User: How can a small helical binder grip a site made of strands, glycine-rich loops and short helices, with charges scattered among nonpolar patches? The target is a Cupin 2 conserved barrel domain-containing protein.

Target: MTAAARNDVPVVMEGGGVELRTQPIGGGLSVGYISLPQGTDMGPAMKGLPDDSCQCPHWGYLLKGRLRMLTPDGEDIYEAGQAYYWAPGHVPLALEDCEFVEFSPTEDFDKVIAHVKAQAG

Starting binder: SFEELESFEPEDRAFFEEVYYQLERGELISPETIERFNRLLRKYAKEGKFGSFLFKLFLRVFMNKKRQ

A model of the two together, with the target as the first chain:
Amino acid sequence: MTAAARNDVPVVMEGGGVELRTQPIGGGLSVGYISLPQGTDMGPAMKGLPDDSCQCPHWGYLLKGRLRMLTPDGEDIYEAGQAYYWAPGHVPLALEDCEFVEFSPTEDFDKVIAHVKAQAG
Amino acid sequence: SFEELESFEPEDRAFFEEVYYQLERGELISPETIERFNRLLRKYAKEGKFGSFLFKLFLRVFMNKKRQ
């Protein structure tokens, strides 16, 4: 039985109002606490992944803001107060300052994070 | 590339270029520079100008900060 408060979860990336916190939470899943300020486009971070997109599925809840999710089928808008499923092949853009919590397979999530960090060169 | 900075205000472009060169020289980025960097990054992200150059620079600044 495991619980993780946002402030106790390690920061793996931050700056300019962007913050990603993540750790394993049990059952083969990791929790992610994400802040994306308005205008943050994750497209550059996803370049080099299949379809230049995140292939890690996410189950989560949008706590604050509005977010455009780009997929092969087009785009969808998500708003605060919605629980979501984001299938493989997605790229988020924050239309407003966004905060969300999500759960993802640890292995898949770690692969995306490693890719993003490798972009620093 | 610096081409992504062509539409930036000249003072802001010069600042981002100096940050890039400080990182290339292996210098520690001062807390004041990091604060200004984060403020300007947010400004240009809101203008839809958060491209690959700024993203890579953002990661390098973050890693530099963690070493302090």

Advisor: It has to match exposed backbone as well as side chains. All structures and outcomes here are computed predictions, and none comes from an assay.

User: The first trial is Phe62→Tyr, in the binder's helix 4. What happens?

Advisor: The starting binder has no reliable placement, so Phe62's partners are unknown. The substitution is a predicted loss. The variant's placement is also uncertain, so contacts cannot explain it.

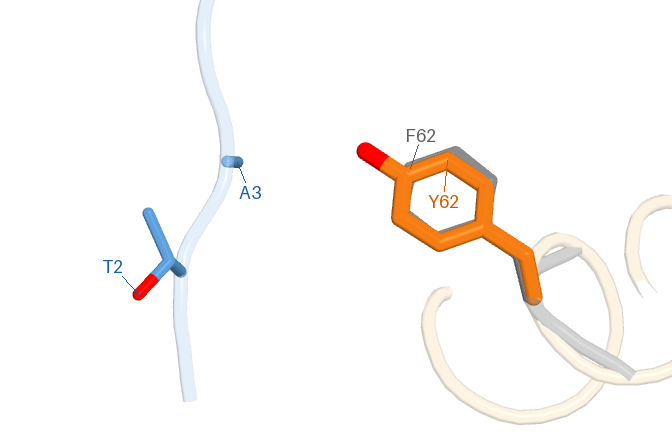
Phe62→Tyr near target Thr2 and Ala3, with the old binder overlaid on the new pose (old side chain gray, new orange, target blue). Throughout, dashed lines are the polar contacts of just the one model drawn; the text counts only contacts that most of the models share.

User: And Phe58→Tyr, a turn earlier?

Advisor: Phe58's partners are likewise unknown. The predicted effect is negative, again with no trustworthy structure to show why. The starting binder remains the current lead.

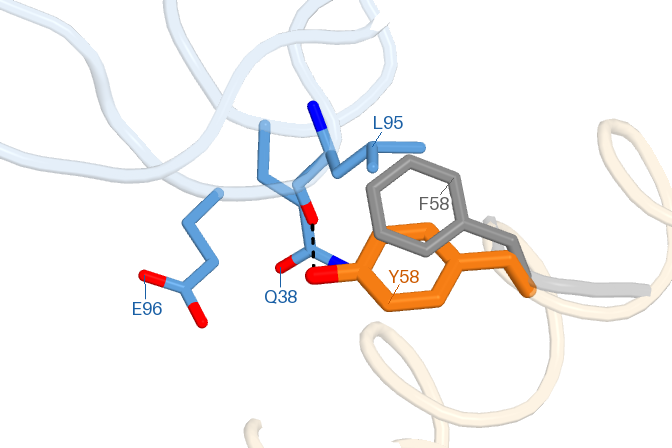
Phe58→Tyr near target Gln38, Leu95 and Glu96, with the old binder overlaid on the new pose.

User: What about Ala45→Met, in helix 3?

Advisor: Ala45 has no assignable contacts either. The substitution is predicted to stabilize the complex greatly, giving a new current lead. The binder now docks in a defined way, with Met45 against target Gly16, Val18, Pro37 and Thr40. The longer nonpolar chain probably reaches a surface that alanine cannot.

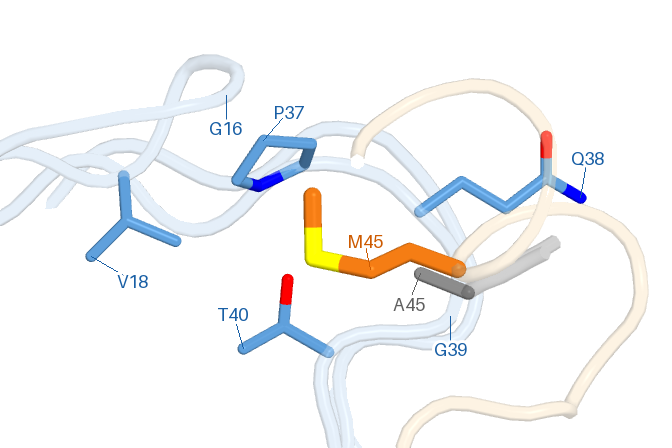
Ala45→Met with target Gly16, Val18, Pro37 and Thr40.

User: How does Phe62→Met fare on that background?

Advisor: Phe62 lies along the target strand at Val12, Met13 and Glu14. Replacing it brings a large predicted loss. The binder can no longer be placed reliably, suggesting that this stretch needs a broad, flat ring.

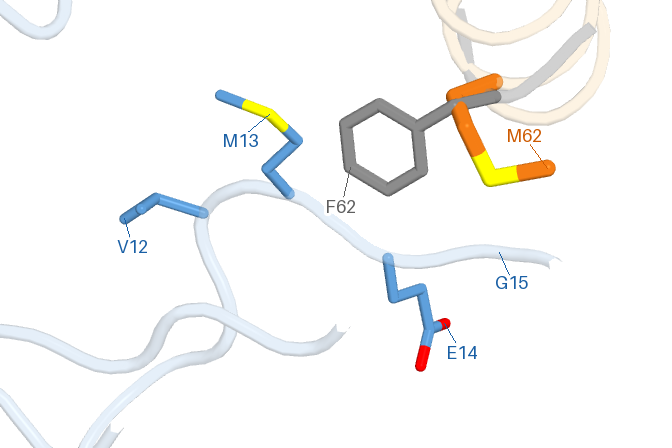
Phe62→Met overlaid on the earlier pose, with target Val12 through Gly15.

User: What of Lys46→Arg together with Lys65→Arg?

Advisor: Lys46, in helix 3, grazes target Gln38, while Lys65, in helix 4, forms a salt bridge with target Glu14. The variant is less likely to bind, by the model. Yet Arg46 gains a salt bridge to target Asp97 and Arg65 keeps the one to Glu14, so the contacts leave this unexplained.

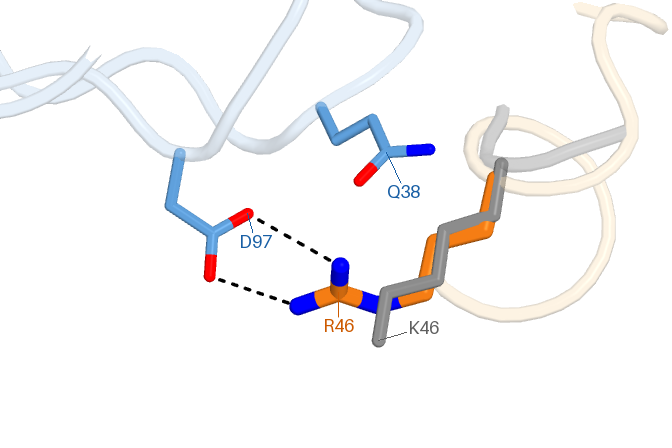
Lys46→Arg with target Gln38 and Asp97.

User: And Phe58→Met?

Advisor: Phe58 rests on target Met13, Glu14, Gly15 and Val18. This is a predicted gain and enters the current lead. Met58 touches the same residues, while binder Phe62 adds target Val11 and Met45 leaves target Pro37 and Thr40. A flexible chain may let the helix settle better along the strand.

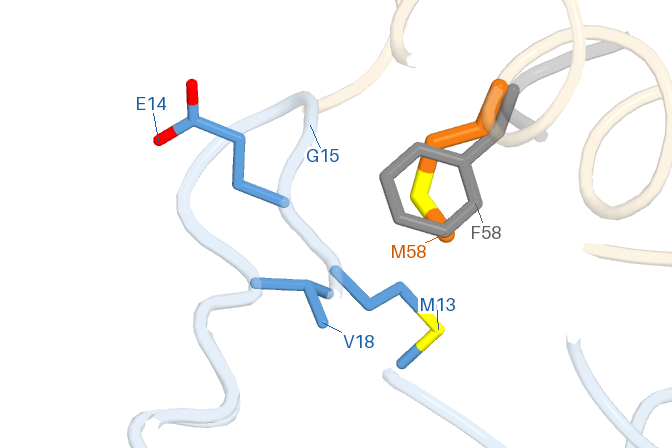
Phe58→Met with target Met13, Glu14, Gly15 and Val18.

User: What do Ile29→Leu and Ser52→Arg do together?

Advisor: Ile29, in a loop, makes no lasting target contact, and Ser52, in helix 4, hydrogen-bonds to target Lys47. The predicted effect is positive, and both are carried forward. Leu29 stays off the interface. Arg52 lies against target Pro44 and Lys47 and hydrogen-bonds to Gln119 and the Pro44 backbone, while binder Leu59 trades target Val116 for Lys117. Arginine's reach may help, but neither substitution is tested alone.

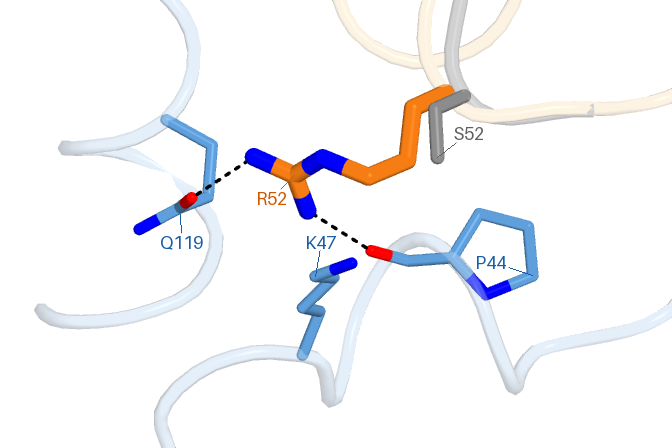
Ser52→Arg with target Pro44, Lys47 and Gln119.

User: How about Asn38→Glu, in helix 3?

Advisor: Asn38 sits against target Gly16 and hydrogen-bonds to its backbone. Glutamate is predicted to destabilize the complex greatly. It keeps that bond but leans on Gly15, while binder Met45 slips from target Val18 to Gly16 and Leu59 loses target Lys117. Extra length or charge could be responsible.

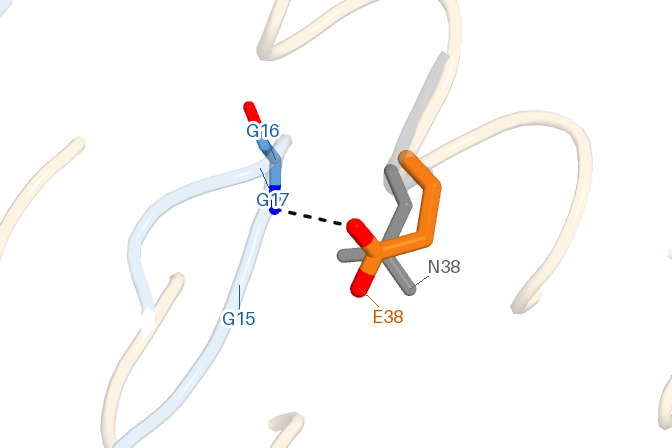
Asn38→Glu with target Gly15, Gly16 and Gly17.

User: And Gly51→Tyr, in the loop before helix 4?

Advisor: Gly51 only brushes target Pro44. The variant is far less likely to bind, by the model, and has no dependable docking. Perhaps the ring lacks room, or the loop needs glycine's backbone freedom.

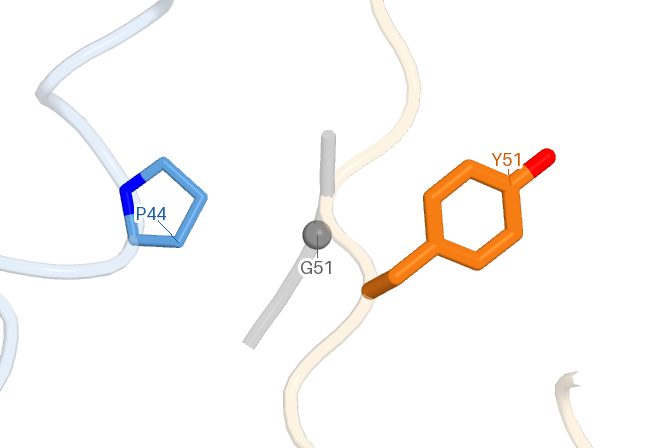
Gly51→Tyr with target Pro44.

User: What does Met63→Gln do?

Advisor: Met63, in helix 4, touches target Ala120. The prediction is essentially unchanged, and the current lead stays. Gln63 skims target Lys117 and Ala120, and binder Leu59 loses Lys117. Methionine's packing here seems dispensable.

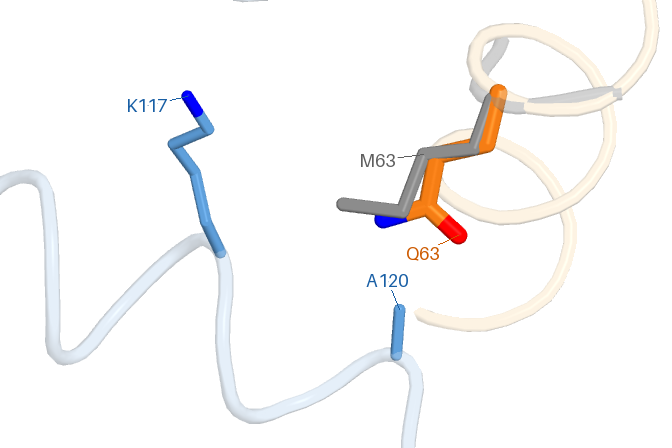
Met63→Gln with target Lys117 and Ala120.

User: What about Asn38→Gln?

Advisor: Asn38 holds target Gly16, as before. The predicted effect is strongly negative. Gln38 keeps the backbone bond but shifts onto Gly15, and binder Met45, Phe50 and Leu59 lose target Val18, Thr40 and Lys117, respectively, though Met45 picks up Gly16 and Thr40. Since glutamine is neutral, length is the likelier problem for both it and glutamate.

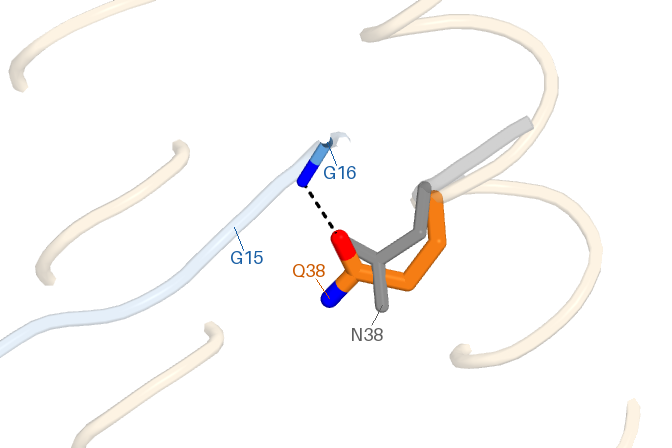
Asn38→Gln with target Gly15 and Gly16.

User: And Met58→Thr?

Advisor: In the current lead, Met58 covers target Met13, Glu14 and Gly15. A large predicted loss follows, and the binder's placement becomes uncertain. Threonine is probably too short to cover the strand, and its branching suits helices poorly.

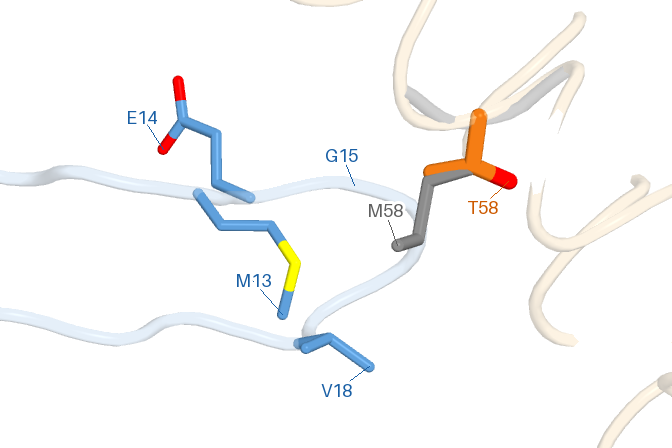
Met58→Thr overlaid on the earlier pose, with target Met13, Glu14, Gly15 and Val18.

User: How do Asn38→Asp and Met63→Lys fare together?

Advisor: The old residues touch target Gly16 and Ala120, respectively. The predicted effect is about neutral, so neither substitution is kept. Asp38 preserves asparagine's packing and backbone bond, while Lys63 has no persistent partner. This fits length mattering more than charge at binder position 38.

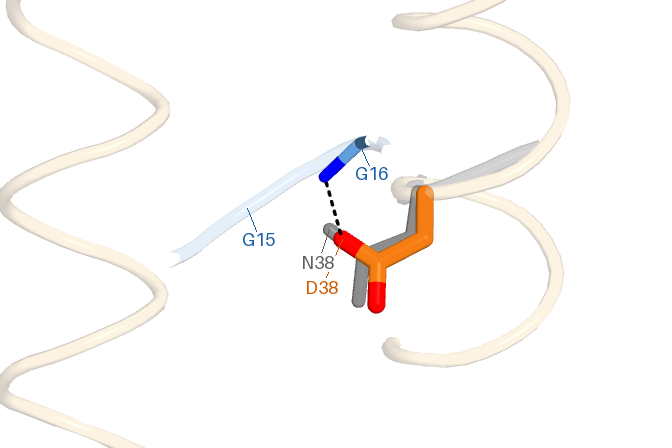
Asn38→Asp with target Gly15 and Gly16.

User: What about Leu59→Gln with Arg60→Asn, in helix 4?

Advisor: Leu59 nestles among target Met13, Lys117, Gln119 and Ala120, and Arg60 also touches Ala120. The pair is predicted to destabilize the complex. Gln59 keeps only Met13, adding a hydrogen bond to the target's Val116 backbone, and Asn60 falls out of contact. Lost packing probably outweighs the new bond, though the two effects cannot be separated.

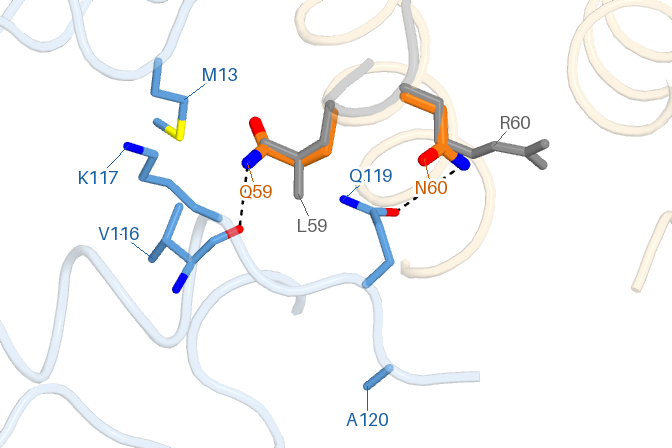
Leu59→Gln and Arg60→Asn with target Met13, Val116, Lys117, Gln119 and Ala120.

User: And Phe62→Arg?

Advisor: Phe62 now spans target Val11 through Glu14. By the model, arginine makes the design much less likely to bind. No clear docking remains, plausibly because a flexible, charged chain cannot replace a ring on this largely nonpolar stretch.

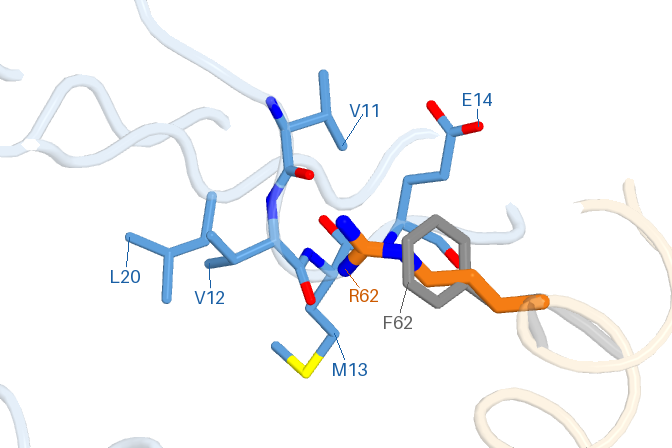
Phe62→Arg overlaid on the earlier pose, with target Val11 through Glu14 and Leu20.

User: What of Asn38→Ser with Leu59→Ile?

Advisor: Asn38 engages target Gly16, and Leu59 links target Met13 to Lys117, Gln119 and Ala120. Together the substitutions give a large predicted loss. Ser38 keeps the backbone bond without the packing, and Ile59 loses Gln119. Binder Met58 also leaves target Met13 and Glu14, and Phe50 leaves target Thr40, although Lys56 gains target Ala120. Either change in shape might unseat the binder.

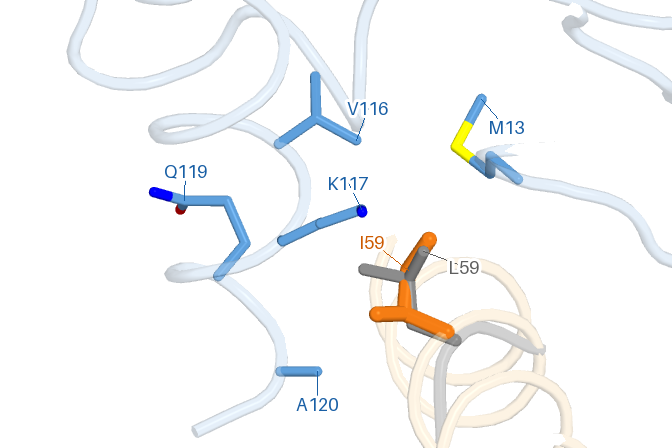
Leu59→Ile with target Met13, Val116, Lys117, Gln119 and Ala120.

User: Which design ranks highest, and what does this target want?

Advisor: The best carries Ile29→Leu, Ala45→Met, Ser52→Arg and Phe58→Met. It has a confidently predicted interface and is far more likely to bind than the start, by the model.

Its sequence: SFEELESFEPEDRAFFEEVYYQLERGELLSPETIERFNRLLRKYMKEGKFGRFLFKLMLRVFMNKKRQ

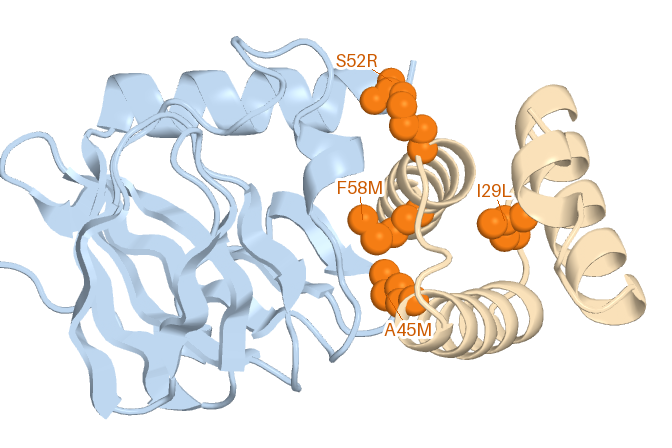
The final complex, with the target pale blue, the binder pale orange and side chains that differ from the start as orange spheres.

The predictions favor nonpolar cover for the target's Val11 to Val18 stretch: methionine at binder positions 45 and 58, and phenylalanine at 62. They favor a short polar residue, asparagine or aspartate, at binder position 38 against target Gly16. On the evidence of paired substitutions, they also prefer Leu59 and Arg52 facing the target's helices. Binder Phe55 packs on those helices too, and Arg42 forms a salt bridge with target Asp97, though neither is varied. Binder Lys65 pairs with target Glu14, while position 63 tolerates polar replacements.

The predictions disfavor longer chains at binder position 38, tyrosine at 51, threonine at 58, and methionine or arginine at 62. Tyrosine at 58 or 62 also ranks lower, though it is tried only in the starting binder.